Tuning a nanobody against a bacterial folate-pathway kinase

A tryptophan, with its broad, flat ring, sits between two arginines along one loop of the target, the bacterial enzyme 2-amino-4-hydroxy-6-hydroxymethyldihydropteridine diphosphokinase. The binder is a nanobody of 116 residues, numbered sequentially rather than by an antibody scheme. None of these binders has been made or assayed; structures and binding effects alike are predictions.

Target sequence: MIFIGLGSSVGDAQAYFDQAQKLLKISSIEVLQQSKPLRNPPQGGVAKNEFTNAVWEIAFPETKWEKINWILLPKWRREKLKALKLLKILQSCENVCARSREKRWDDRTLDLDILMFHAIRINSHHLTIPHPLIPERNFVLLPWQELVDKNFEIPKFGKISDLIQRLND

Starting binder: EVQLVESGGGLVQAGGSLRLSCAASGSFFSISPVGWYRQAPGKQRVVVASINVFGDTQYSNSVKGRFTISRDNAKNTVYLQMNSLKPEDTAVYYCWLNLGLGAEYWGQGTQVTVSS

Predicted structure:
């Protein structure tokens, strides 16, 4: 199971999420499930746009060329390589969405983050999976819980219901 | 928590050069996209340059060809080499780091003033 987090703080967040889905499909990434968008009011007393967050489950199977070129690699290494490819695709999608708004480059039109990539744990100089801030973000955990049962376990962090409960304490 | 501290700003004549540095505290620098924003008096803060975890760079059109962003993950530092400076480059320059999931960090800013 592969999960990504989505966020937008500008304009019509659903339009950017729809654009992200189209861009991901070009890279052979299918969206299997989508949470309802969670709208959050601005924080901190400074006027800002609302934040909209969602969680998607995606499928990112190995291509024919990857199966051939990775035939001698163990599964954990193939998964790590695939996660790094996913990271690069997500960053490219963010850049495309930012460029479609020629007026201001600093707009946060779309943020895409890898939450979880199967059962793997990566802690490298370029990538940490599962994402280290998952236990601290109700706007990630609540949409994520819509897609999974209450006993769902996130690698490293444990049951999603327990994480949500700790934030409510 | 991440703290960002910029340095290298100052007064320079048009056509001159400056190098900005931003040192990050904490353990998340290498996994985070980082960049530079600037804010001229009375204007909005706008992006100048960014560099992702793979070393891919992006520049605003106003600085492309004159500015170079780079990062040194061993030193937790991002740099902005600014060449062929113009009076229009006068601004407070802010370091930026995006850890994701709403965790976005900013430095205090460093003033760059380009005289004619």

All mutations are in the binder, and each mutant is built on, and compared with, the best design so far.

1. F28Y+P33K changes CDR1, where F28 rests on target P132 and P33 grazes target Q91. The predicted verdict on binding is a large improvement, and both mutations are carried forward. Y28 still rests on P132, while K33 only brushes target N95. These contacts do not explain so large a gain.

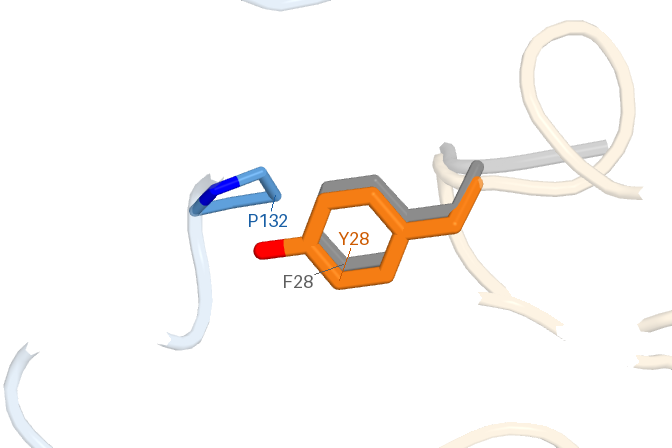
F28Y beside target P132, with the old side chain gray, the new one orange and target residues blue. These views use one predicted model apiece and draw its polar contacts as dashes; a bond that most other predictions lack is treated as absent in the text.

2. Y28W+L101Y enlarges the ring on target P132 and replaces a CDR3 leucine. L101 nestles among target D113, L115, H131, L133, I134 and V140, and its backbone hydrogen-bonds to D113 and R137. With this pair, predicted affinity falls sharply. The mutant cannot be placed reliably on the target. Tyrosine may be too long for the leucine's pocket, though the tryptophan could also be responsible.

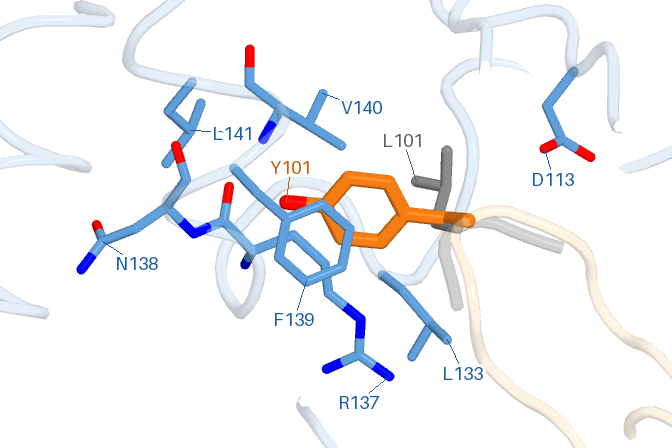
L101Y laid onto the earlier design's pose, near target D113, L133, R137 and V140.

3. L99F+Y105R alters CDR3. L99 lies against target L133 and hydrogen-bonds through its backbone to H131; binder Y105 has no lasting contact. This mutant is predicted to bind less tightly. F99 keeps the leucine's contacts, R105 finds no steady partner, and K33 gains a salt bridge to target E94. However, framework residues Y37 and Q44 lose hold of target W105 and R104, which may account for the decline.

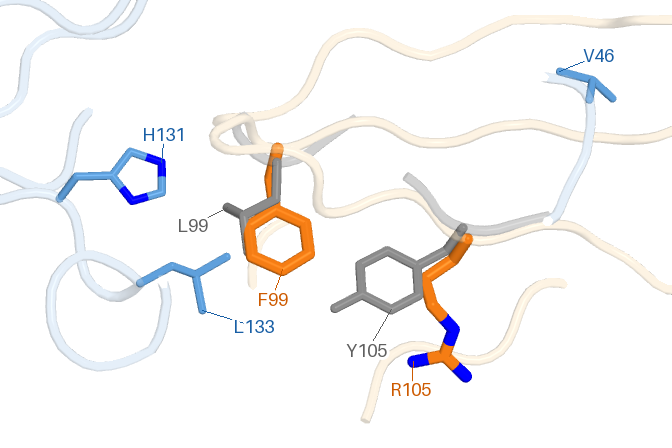
L99F+Y105R with target V46, H131 and L133.

4. Y28H+S30I replaces the tyrosine on target P132 and a CDR1 serine that touches target H125 and hydrogen-bonds to its backbone. The target is expected to be held more weakly. Both new residues keep their neighbors, but isoleucine has no hydroxyl to make the hydrogen bond, a plausible cost. Binder Q44 also stops packing against target R104.

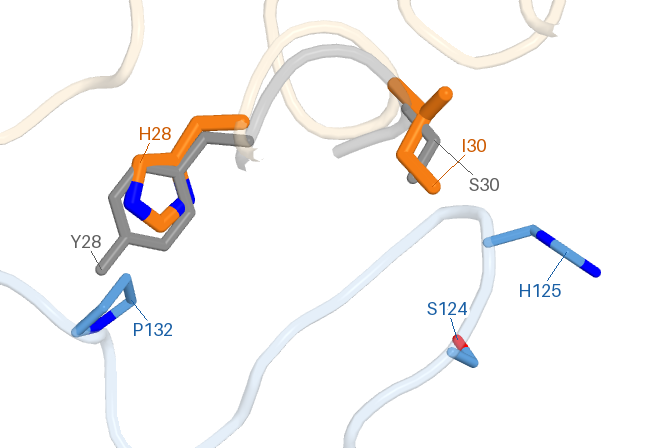
Y28H+S30I with target S124, H125 and P132.

5. Q58L+E104D changes Q58 in CDR2, which leans on target N95, and E104 in CDR3, which forms a salt bridge with target R108. Predicted binding improves, and this mutant becomes the best design so far. L58 spans N95 and R99 on the target helix, and the shorter D104 keeps the bridge. Binder K33 now pairs with target E94 and D111, and the backbone of binder V53 hydrogen-bonds to target Q91. The gain may come from this closer fit, but neither mutation can be credited alone.

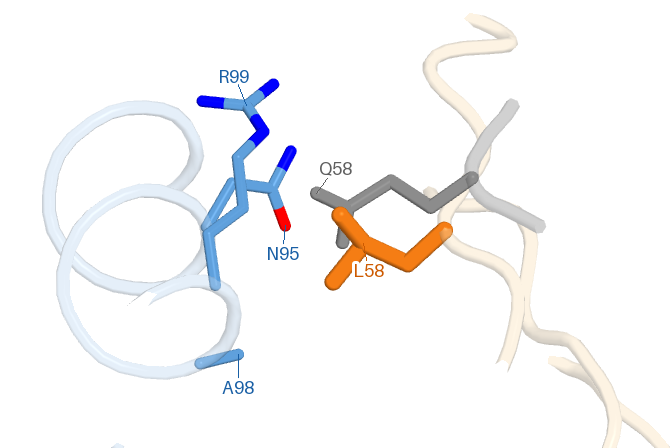
Q58L with target N95, A98 and R99.

6. S30Y+I31L changes the serine bonded to target H125 and its CDR1 neighbor, which contacts target H126 and L127. Affinity will probably decrease. Y30 trades the H125 backbone bond for hydrogen bonds to target N123 and T128, L31 moves toward T128, and both L31 and binder V53 are left without contact with H126. The new bonds apparently do not repay these losses.

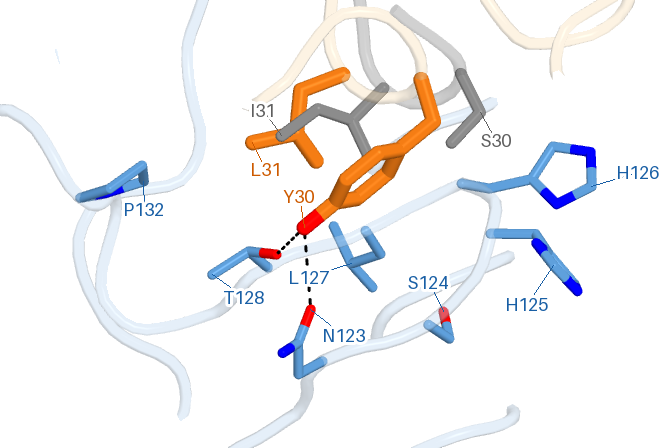
S30Y+I31L along target residues N123 to T128.

7. G100S+L101G replaces a CDR3 glycine that skims target D113, H131 and L133, together with the pocket-filling leucine. This mutant is computed to bind far less tightly. S100 gains a hydrogen bond to target R137, but G101 retains only the backbone bond to D113. Emptying a largely hydrophobic pocket is the likely cost.

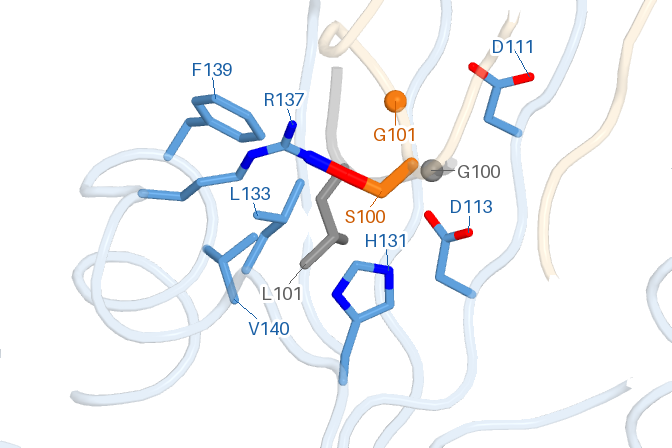
G100S+L101G with target D113, H131, L133, R137 and V140.

8. K33T+D56I removes the lysine bridging target E94 and D111, and a CDR2 aspartate that now only grazes target N95. The predicted hold on the target weakens. T33 and I56 make only glancing contacts, and binder V53 loses its bond to target Q91. A short, neutral threonine cannot pair with the two acids, which probably explains the loss.

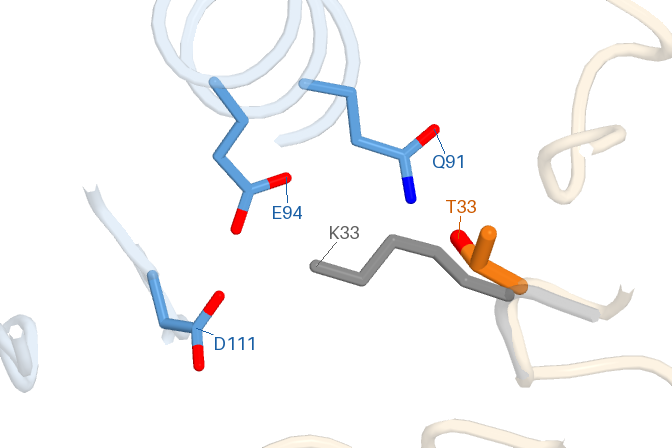
K33T with target Q91, E94 and D111.

9. S30Y+G100A changes the serine at target H125 and adds a methyl group to the glycine near target L133. Modelled binding is much worse. Y30 bonds as in mutant 6, and A100 presses on L133. The binder shifts, gaining some contacts but losing the links from K33 to target D111 and from V53 to target Q91. Since mutant 6 shares S30Y and suffers less, position 100 may have little room for a side chain.

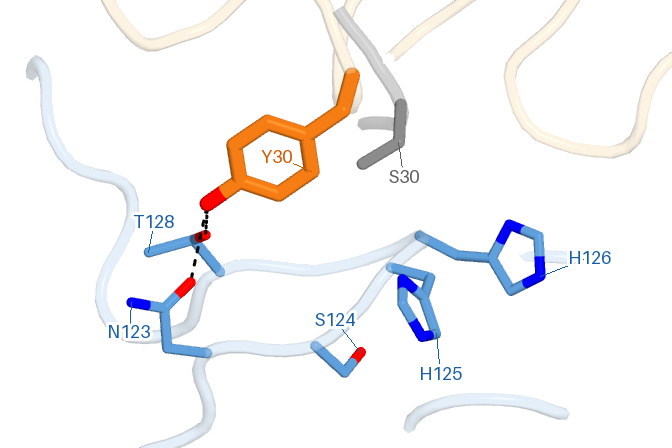
S30Y with target N123, S124, H125 and T128.

10. L101F+G102D replaces the pocket leucine and the next glycine, which lightly touches target Q43, R137 and F139. Affinity is expected to drop. F101 keeps both backbone bonds but exchanges target L133 and I134 for packing on R137 and F139, while D102 meets target F51. A flat ring may fit the pocket less well than a branched chain, or the added charge may be unwelcome.

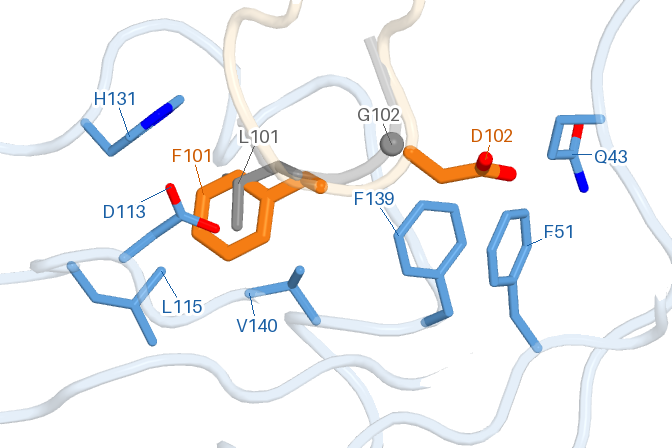
L101F+G102D with target Q43, F51, L115, F139 and V140.

11. W96F+L99I alters W96, at the base of CDR3 and just within reach of target R108, and the leucine on target L133. The mutant is predicted to bind less tightly. F96 has no steady contact, and I99 keeps those of leucine. Binder V47 gains target W105, while K33 loses its bridge to target D111. That bridge may matter, but the local contacts explain little.

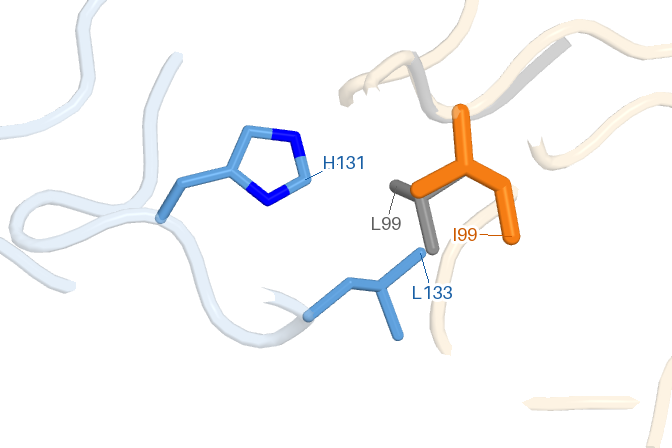
L99I with target H131 and L133.

12. V53G+L99I pairs the same isoleucine with a change in CDR2, where V53 packs against target Q91 and H126 and bonds to Q91 through its backbone. The target is expected to be held far more weakly. I99 again keeps its contacts, but G53 loses Q91 and scarcely reaches H126, and binder L58 leaves target N95. The steeper fall than in mutant 11 suggests that valine helps seat CDR2 on the helix.

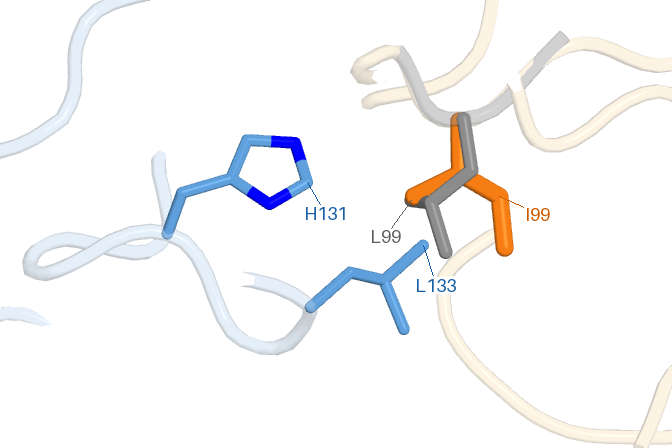
L99I beside target H131 and L133.

13. W96Q+L101Q puts polar amides in place of the tryptophan near target R108 and the pocket leucine. Predicted binding worsens. Q96 remains peripheral. The binder shifts, and Q101 hydrogen-bonds to target N53, D113 and R137 but gives up L115, H131, L133 and I134. The added hydrogen bonding seems a poor substitute for nonpolar packing here.

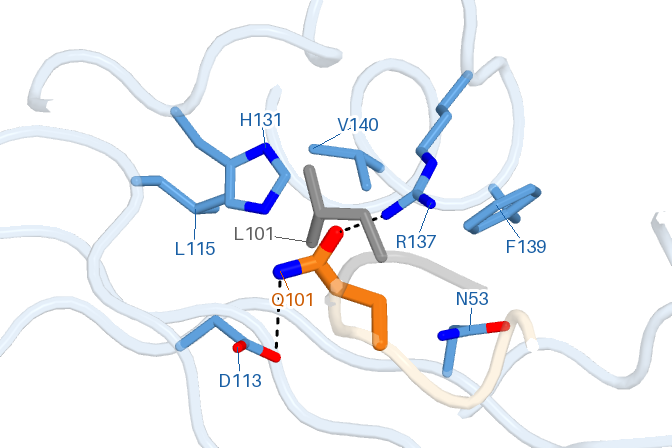
L101Q with target N53, D113, R137, F139 and V140.

14. N52Y+D104W replaces a CDR2 asparagine hydrogen-bonded to target Q91 and the aspartate paired with target R108. Affinity will probably decline. Y52 lies across target Q91, E94 and N95, and W104 lies against R108, but the hydrogen bond and salt bridge are gone. Binder F54 also loses Q91. These polar target residues appear to prefer complementary partners to bulk.

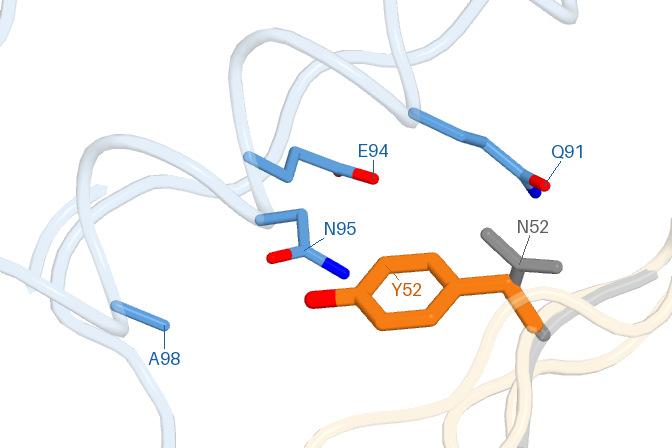
N52Y with target Q91, E94, N95 and A98.

15. L58S+L99T replaces the leucine on target N95 and R99 and the one on target L133 with small hydroxyl residues. This mutant is computed to bind much less tightly. T99 keeps its contacts, but S58 leaves the helix for target W105. The binder shifts, and V53 loses its bond to target Q91. Serine is perhaps too short to brace against the helix as glutamine and leucine do.

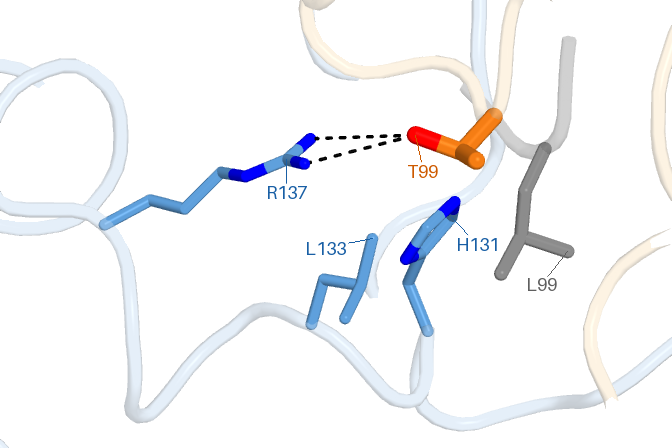
L99T with target H131, L133 and R137.

16. K33T+N98G removes the lysine paired with target E94 and D111, and a CDR3 asparagine that brushes target R108. The predicted grip on the target loosens. G98 has no steady contact. As in mutant 8, the salt bridges vanish along with the bond from binder V53 to target Q91, which points to K33T as a shared cause.

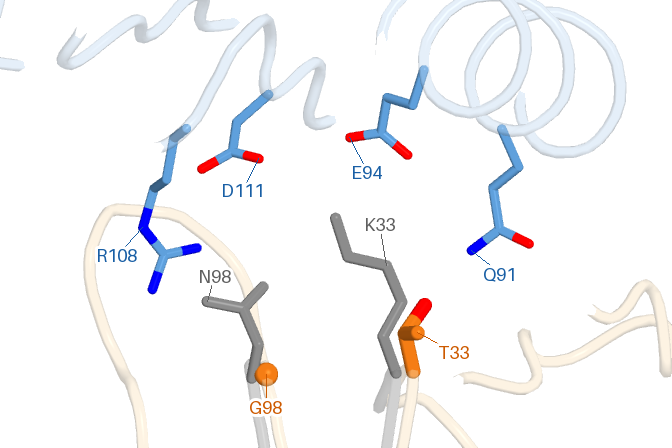
K33T+N98G with target Q91, E94, R108 and D111.

The best design overall is mutant 5, carrying F28Y+P33K+Q58L+E104D. It is predicted to bind far better than the starting nanobody, with a confidently modelled interface.

Final binder: EVQLVESGGGLVQAGGSLRLSCAASGSYFSISKVGWYRQAPGKQRVVVASINVFGDTLYSNSVKGRFTISRDNAKNTVYLQMNSLKPEDTAVYYCWLNLGLGADYWGQGTQVTVSS

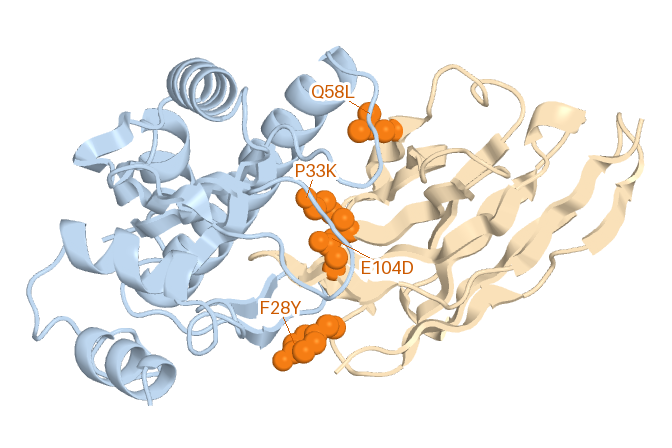
The final complex, with the target pale blue, the binder pale orange and the side chains that differ from the start as orange spheres.

Because mutations always come in pairs, preferences at single positions are inferences. In CDR3, the predictions favor leucine at 101 in the pocket lined by target L115, L133, I134 and V140, with glycine at 100 and leucine at 99. They favor opposite charges at two sites: lysine at binder 33 for target E94 and D111, and an acid at binder 104 for target R108.

Along the target helix, the favored CDR2 has N52 hydrogen-bonding to Q91, with V53, F54 and L58 supplying nonpolar packing. CDR1 does best with tyrosine at 28 on target P132, serine at 30 for the H125 backbone, and isoleucine at 31 against H126 and L127. The binder's framework should keep its contacts with target R104 and W105. The predictions argue against aromatic, polar or absent side chains at 101, bulk at 30, trimming 53 or 58, and giving up a salt bridge for extra surface contact.